# Designing a nanobody against Listeria DnaA

DnaA is the protein that initiates chromosome replication in bacteria, and the target here was a portion of the Listeria version. Its binding site was a mostly helical surface that mixed hydrophobic and polar side chains.

Target sequence: MQSIEAIWQEALQVVKKNMSKPSYDTWMKSTTAHSLEGNHFIISAPNNFVRDWLEKSYTQFIATILQEITGNTYDVQFIDGEQEEKFEYVTPKNI

Starting nanobody: QVQLVETGGGLVQAGGSLRLSCAASGSTSSLYAMGWFRQAPGKEREFVATIFIGIDFTYYADSVKGRFTISRDNGKNMVYLQMHSLKPEDTAIYYCAASGGFGLYSVENFEYWGQGTQVTVSS

Modelled complex:
């Protein structure tokens, strides 16, 4: 129903208001919503360092924020935004 | 199994300060968040504050922002609620809560609860 961009911007506002500015600027500020397919909420990070840190340390946190905002439980995943054009949702029927 | 025990409640004059403590024991490595809720007589349990474990994130109800501070022991089994500028409206039973799932501010999302500690603010 709501666009993935609207959901992610609401989540970022919650995080921004309640996280220290250094932490927010380092880990969250430059993220964007990439895609939502079913319950797979994919977030684009600005580089592989941020992607790896978010995956390791922020997955449950972000899933919690999204669940509280939307009422839905998402499988949160992160990609490196510098490789966005190479990320494709693979369908079983195609190459 | 997680057990939560609150301490530090009591009677205080309006404008005063009080510090609540919550000790967590048991399988605490599974917890992602701990927080405080309160329930005044005749009212539903309402959210006060939450702190995440391992993330620089704290979240407050609007009614307590600027007056209450949630914090954690570096040992990660103690959570505190420092209350300043207390008002008669803050009178309630204060409950420590914890979540290994999706708890942030919704009562139904917290799995573990303490027995509560009474805070009474006289005018």
């Amino acid at each position: 129903m709501q666009s993935i961009e609207a959901i992610w911007q609401e989540a970022l506002q919650v995080v921004k208001k309640n996280m220290s500015k250094p932490s927010y600027d380092t880990w969250m500020k430059s993220t964007t919503a990439h895609s939502l397919e079913g319950n797979h909420f994919i977030i684009s990070a600005p580089n592989n360092f941020v992607r790896d840190w978010l995956e390791k340390s922020y997955t449950q946190f972000i899933a919690t924020i999204l669940q509280e905002i939307t009422g839905n439980t998402y499988d949160v995943q992160f990609i490196d935004g510098e490789q966005e054009e190479k990320f494709e949702y693979v369908t079983p029927k195609n190459i | 199994q997680v057990q939560l025990v609150e301490t530090g409640g009591g009677l205080v004059q309006a404008g005063g300060s009080l510090r609540l403590s919550c000790a967590a024991s048991g399988s605490t490595s599974s917890l992602y968040a701990m927080g405080w809720f309160r329930q005044a007589p005749g009212k539903e349990r309402e959210f006060v504050a939450t702190i995440f474990i391992g993330i620089d994130f704290t979240y407050y109800a609007d009614s307590v922002k600027g007056r209450f501070t949630i914090s954690r022991d570096n040992g990660k089994n103690m959570v505190y609620l420092q209350m300043h500028s207390l008002k008669p409206e803050d009178t309630a039973i204060y409950y420590c809560a914890a979540s290994g799932g999706f708890g942030l501010y919704s009562v139904e999302n917290f799995e573990y609860w303490g027995q509560g500690t009474q805070v009474t603010v006289s005018s």

Every structure and outcome described here came from computational prediction, not measurement. Residues are numbered sequentially along each chain, not by an antibody scheme.

All three of the binder's variable loops reached the site. In CDR1, Tyr32 rested against target Gln60. CDR2 covered a hydrophobic patch around target Phe61 and hydrogen-bonded to target Asn18, Ser20 and Ser23. CDR3 lay along the target helix from Gln60 to Glu68. Each candidate was made from, and compared with, the best design so far, called the incumbent.

## 1. G101S+L104R

With G101S+L104R, the binder was predicted to hold the target far less firmly. The backbone of binder Gly101 had hydrogen-bonded to target Gln60 and Thr64, while binder Leu104 met target Glu68 through packing and a backbone hydrogen bond. Arginine could in principle pair with that glutamate, but the candidate could not be placed reliably. A side chain at 101 may have crowded the helix, though either edit could have been responsible.

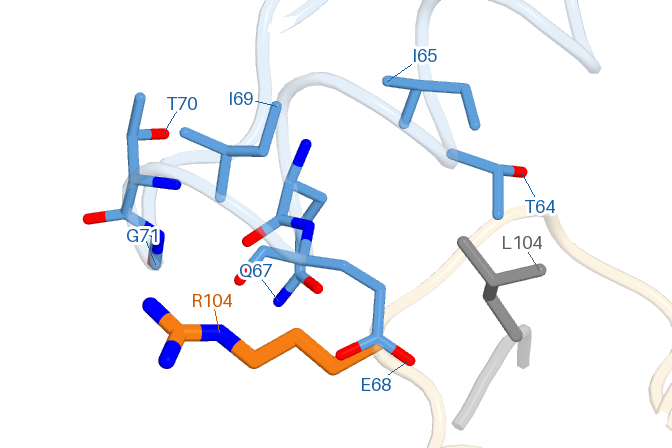
L104R overlaid on the incumbent's pose near target Thr64, Gln67 and Glu68, with the old side chain gray, the new one orange and target residues blue. In every panel, a dashed line is a polar contact in that particular model; the text counts only contacts that most of the models share.

## 2. T58S+F102N

Binding-wise, the T58S+F102N candidate was predicted to be severely impaired, and its position was uncertain. Binder Thr58 had bonded to target Asn18 backbone to backbone, which serine could also do. Binder Phe102 had covered target Ala63, Thr64, Gln67 and Thr73, so trading its ring for a small polar amide seemed the likelier cause.

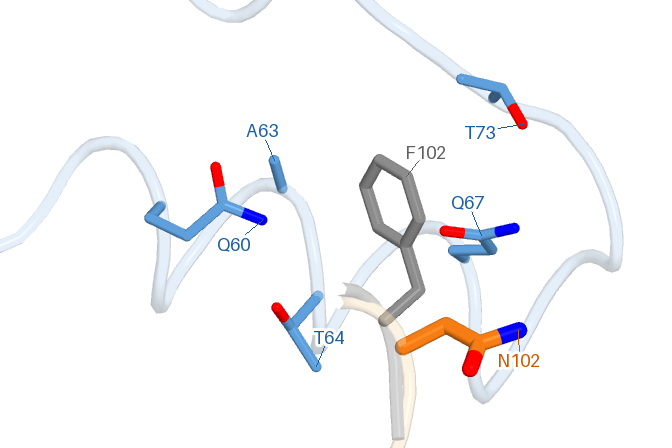
F102N beside target Ala63, Thr64, Gln67 and Thr73.

## 3. F52L+L104I

When F52L+L104I was introduced, computed binding weakened sharply. Binder Phe52 had pressed against target Phe61 and Thr64, and binder Leu104 against target Glu68. Both replacements were hydrophobic, yet no dependable complex emerged, suggesting that shape mattered at one or both positions. The starting design remained the incumbent.

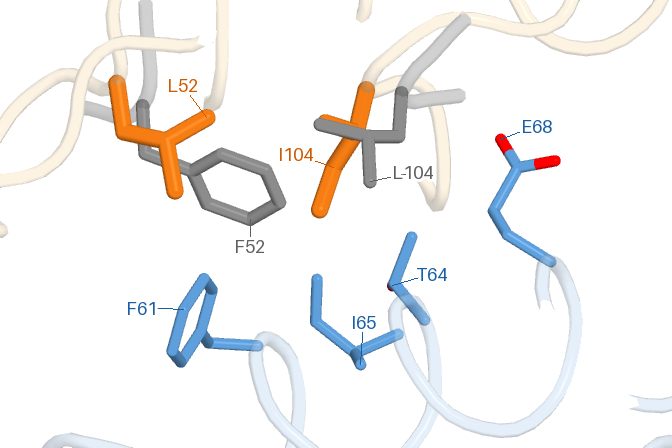
F52L+L104I among target Phe61, Thr64, Ile65 and Glu68.

## 4. F52W+N109K

F52W+N109K made the nanobody a tighter binder than the incumbent in the prediction. Binder Trp52 kept the contacts with target Phe61 and Thr64, and its larger ring also reached Gln60. Binder Asn109 had hydrogen-bonded to target Gln67 and Glu68; Lys109 kept the bond to Gln67 and formed a salt bridge with Glu68.

Neighboring contacts shifted too. Hydrogen bonds from the backbones of binder Leu104 and Tyr105 to target Glu68 disappeared, and the Tyr105 side chain bonded to the glutamate's side chain instead of its backbone. Broader aromatic packing, charge pairing or both could explain the gain. Both edits were carried forward.

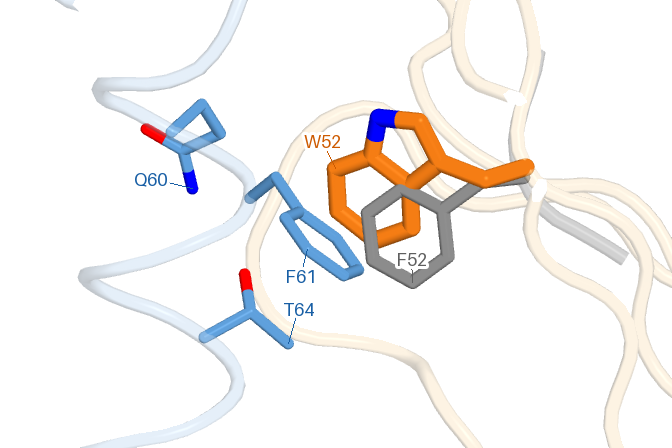
F52W beside target Gln60, Phe61 and Thr64.

## 5. D56K+Y105G

With D56K+Y105G, the modelled binder held the target much less firmly than the new incumbent. Binder Asp56 had hydrogen-bonded to target Ser20 and Ser23, and lysine cannot accept such bonds as a carboxylate does. Glycine removed the ring and hydroxyl with which binder Tyr105 had engaged target Glu68. Either loss might explain why the candidate found no clear position.

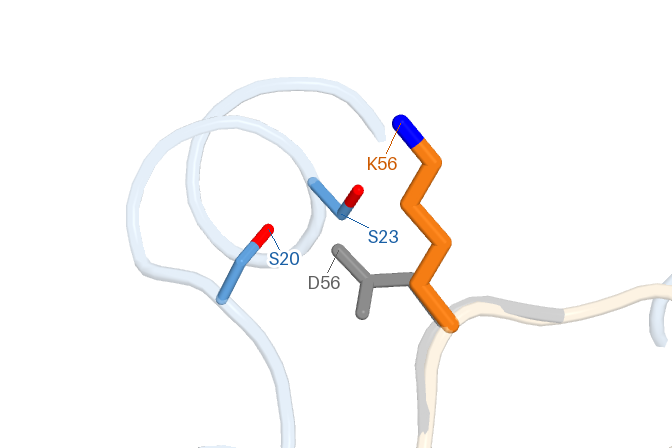
D56K overlaid on the incumbent's pose near target Ser20 and Ser23.

## 6. F57Y+Y105F

The F57Y+Y105F candidate was greatly impaired in predicted binding. Binder Phe57 had nestled against target Asn18, Phe61 and Ile65, a largely hydrophobic setting where an added hydroxyl may have been hard to accommodate. At binder position 105, phenylalanine lacked the hydroxyl that had bonded to target Glu68. Without a trustworthy structure, both explanations remained inferences.

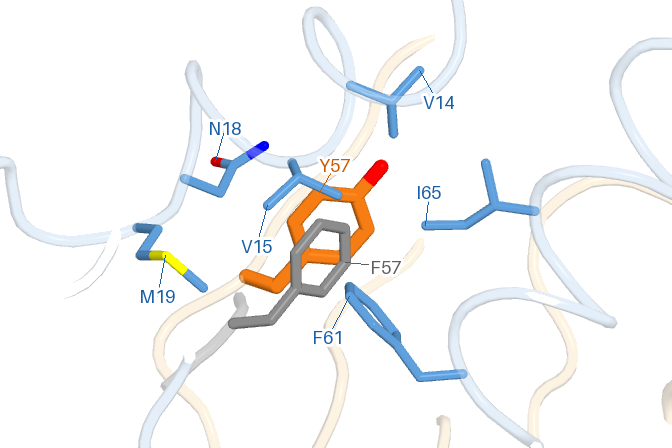
F57Y among target Val14, Val15, Asn18, Met19, Phe61 and Ile65.

## 7. D56A+F57R

Introducing D56A+F57R weakened predicted binding drastically and left the docking unresolved. Alanine could not keep binder Asp56's hydrogen bonds to the target serines. Arginine put a charge where binder Phe57 had met target Phe61 and Ile65. Burying an unpaired charge is generally costly, so both edits plausibly contributed.

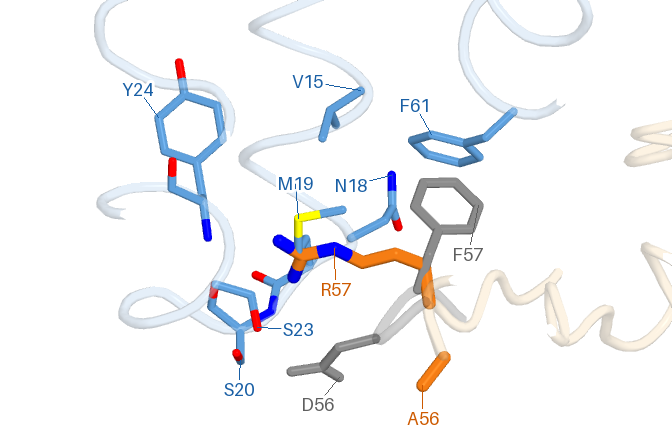
D56A+F57R overlaid on the incumbent's pose near target Asn18, Met19, Ser20, Ser23 and Phe61.

## 8. Y32S+T58Q

Y32S+T58Q was predicted to make a much looser binder than the incumbent. Binder Tyr32 had leaned on target Gln60, whereas the short Ser32 made no consistent contact with the target. Binder Gln58 preserved the backbone hydrogen bond with target Asn18. The contacts therefore pointed toward lost packing at position 32, although a cost from the glutamine could not be excluded.

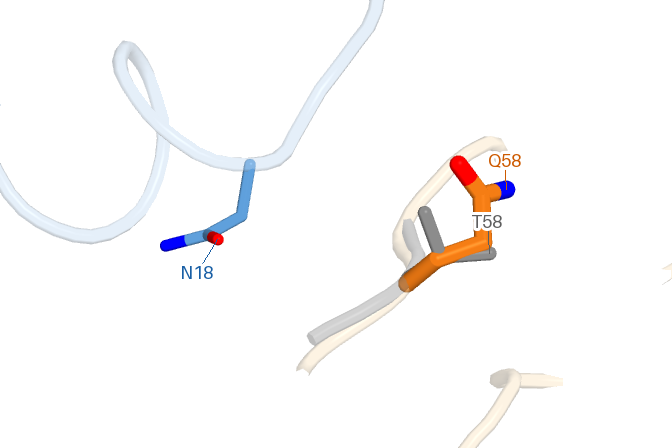
T58Q beside target Asn18.

## 9. W52F+F102P

With W52F+F102P, the binder's computed hold was far weaker, and no convincing arrangement appeared. The first edit shrank the ring that had spanned target Gln60, Phe61 and Thr64, but only back to the starting residue. Suspicion thus fell more on binder Pro102, which removed the aromatic cover over target Ala63, Thr64, Gln67 and Thr73 and would constrain the CDR3 backbone.

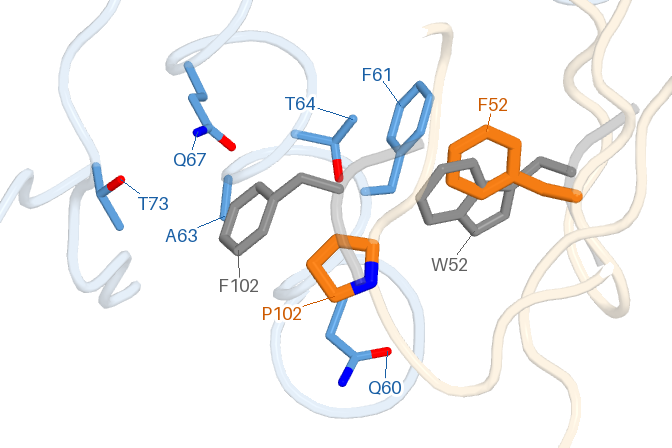
W52F+F102P among target Gln60, Phe61, Ala63, Thr64, Gln67 and Thr73.

## 10. Y32D+S106E

Binding-wise, Y32D+S106E was modelled as heavily impaired. Aspartate replaced the binder ring that had rested on target Gln60. Binder Ser106 only grazed target Glu68 in the incumbent, but a glutamate there could have brought like charges together. The candidate's placement was too uncertain to confirm that repulsion.

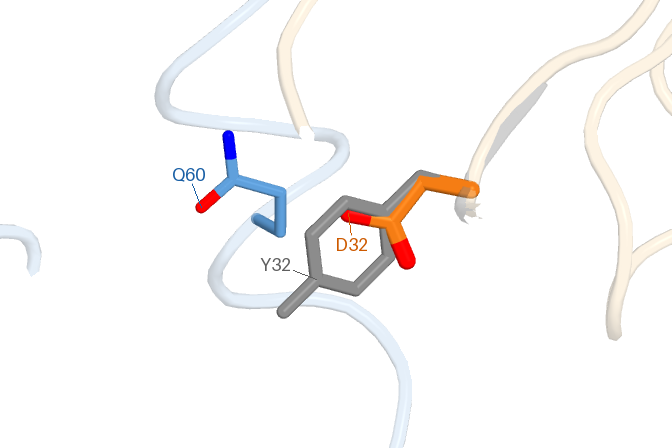
Y32D overlaid on the incumbent's pose near target Gln60.

## 11. G101I+F102L

Once G101I+F102L was introduced, expected binding fell steeply, with no well-defined complex. Binder Gly101 had approached closely enough for its backbone to bond to target Gln60, and branched isoleucine may not have fitted, as was suspected for serine. Leucine at binder position 102 stayed hydrophobic but lacked the flat face that had lain across the target helix.

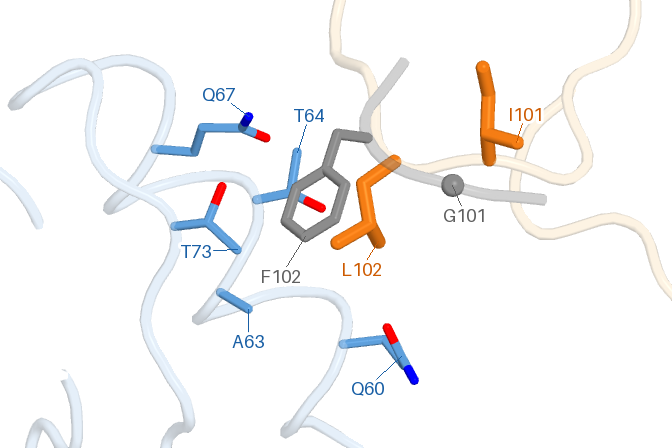
G101I+F102L beside target Gln60, Ala63, Thr64, Gln67 and Thr73.

## 12. W52E+Y105W

W52E+Y105W gave a far looser binder than the incumbent, according to the prediction. Glutamate substituted a charge for binder Trp52's broad contact with target Gln60, Phe61 and Thr64. Tryptophan at binder position 105 added bulk and removed the hydroxyl that had bonded to target Glu68. Either might have disrupted the interface, whose new contacts could not be established.

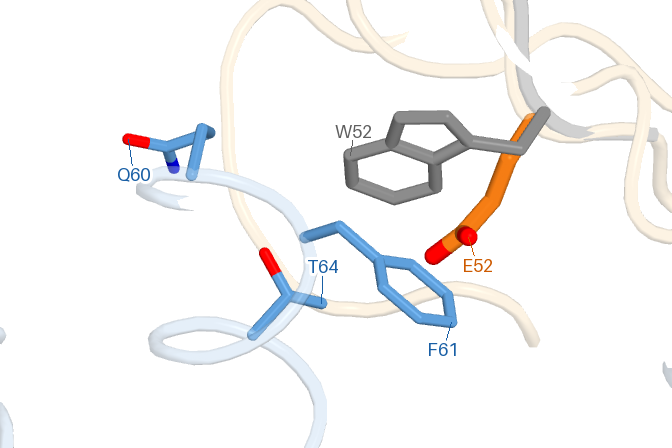
W52E overlaid on the incumbent's pose near target Gln60, Phe61 and Thr64.

## 13. D56K+L104T

With D56K+L104T, the binder was expected to hold the target much less firmly, and its orientation was unclear. Lysine again displaced binder Asp56, the partner of target Ser20 and Ser23, while threonine offered less nonpolar surface than binder Leu104 had presented to target Glu68. A repeat loss with a different companion edit strengthened the case against Lys56 without isolating it.

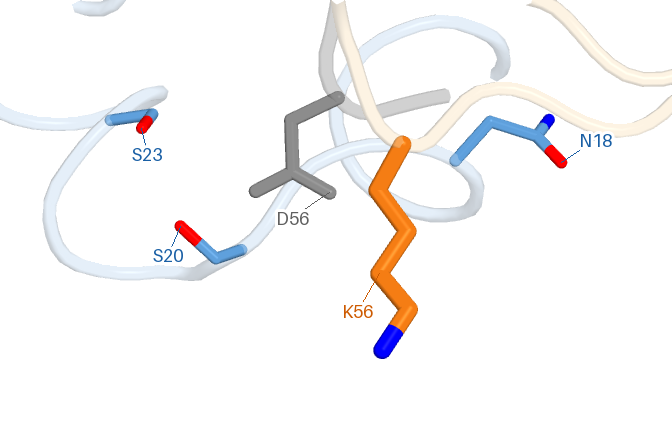
D56K beside target Asn18, Ser20 and Ser23.

## 14. I55L+Y59L

The I55L+Y59L candidate was improved in predicted binding. Binder Leu55 sat against target Tyr58 and Phe61, just as isoleucine had. Binder Leu59 only brushed target Asn18, where tyrosine had made fuller contact. Leucine's branching may have suited the aromatic patch better, but the contacts did not explain the gain. Both edits entered the incumbent, joining Trp52 and Lys109.

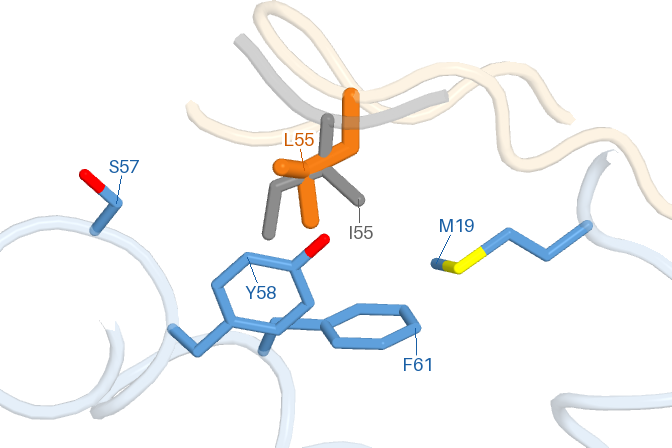
I55L among target Met19, Ser57, Tyr58 and Phe61.

## 15. Y32G+F57H

When Y32G+F57H was introduced into this incumbent, modelled binding weakened greatly and the binder could not be positioned with confidence. Glycine removed the side chain that had met target Gln60. Histidine was smaller and more polar than binder Phe57, and probably a poorer match for its target neighbors Asn18, Met19, Phe61 and Ile65.

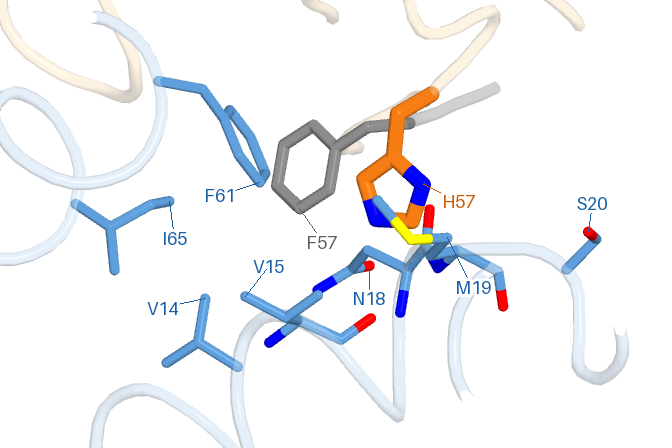
F57H overlaid on the incumbent's pose near target Asn18, Met19, Phe61 and Ile65.

## 16. Y32W+G101R

Y32W+G101R was computed to make the nanobody a much looser binder. Binder Tyr32 and Gly101 had both contacted target Gln60, through side-chain packing and a backbone hydrogen bond respectively. Enlarging both may have overcrowded that spot, though there was no reliable structure to show it.

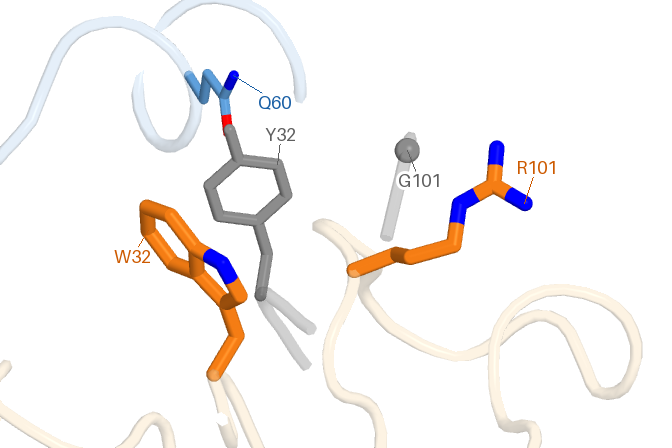
Y32W+G101R beside target Gln60.

## 17. Y32F+D56I

With Y32F+D56I, the binder's predicted hold was far less firm, and no credible binding mode emerged. Phenylalanine retained the ring that binder Tyr32 had set against target Gln60, losing only the hydroxyl. Isoleucine's side chain could not replace binder Asp56's hydrogen bonds to target Ser20 and Ser23, making it the likelier cause. The incumbent stayed.

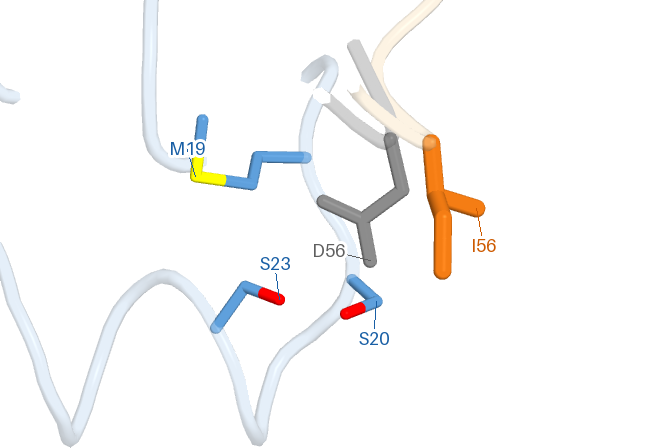
D56I overlaid on the incumbent's pose near target Met19, Ser20 and Ser23.

## The final design and what the target favored

The best design was candidate 14, which carried F52W+I55L+Y59L+N109K and was predicted to bind better than the start.

Final sequence: QVQLVETGGGLVQAGGSLRLSCAASGSTSSLYAMGWFRQAPGKEREFVATIWIGLDFTLYADSVKGRFTISRDNGKNMVYLQMHSLKPEDTAIYYCAASGGFGLYSVEKFEYWGQGTQVTVSS

Its interface was modelled with moderate confidence. Binder Lys109 still hydrogen-bonded to target Gln67, but its salt bridge to Glu68 no longer appeared, and binder Tyr105 met that glutamate only through packing. Binder framework residue Lys65 lay near target Lys17, a possible source of repulsion that no candidate tested.

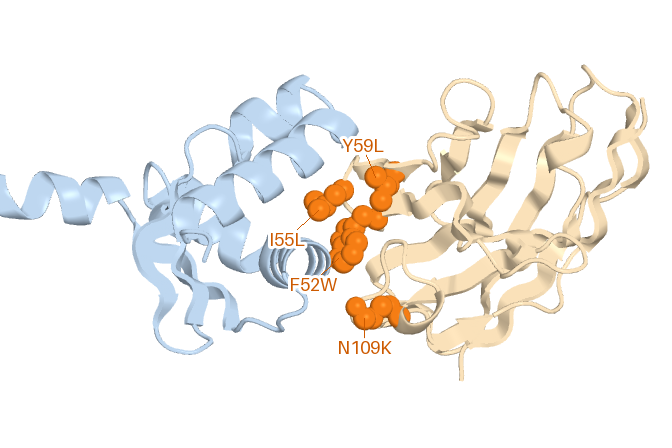
The final complex, with the target pale blue, the binder pale orange and side chains that differ from the start as orange spheres.

Because edits always came in pairs, the preferences of single positions remained inferences. In CDR2, the predictions favored hydrophobic cover around target Phe61, supplied by a large aromatic at binder position 52, leucine at 55 and phenylalanine at 57. Beside it, they favored aspartate at 56 for the target serines, with the backbone of 58 bonded to target Asn18. Position 59 did not need a ring.

Along the target helix, the predictions favored binder Tyr32 and Gly101 at Gln60, and binder Phe102 over Ala63, Thr64 and Gln67. Binder Leu104 and Tyr105 covered target Glu68, with Lys109 as a hydrogen-bond donor to target Gln67. The changes they disfavored were charge or added polarity at binder positions 52 and 57, loss of the carboxylate at 56, a side chain at 101, and loss of the rings at 32 and 102.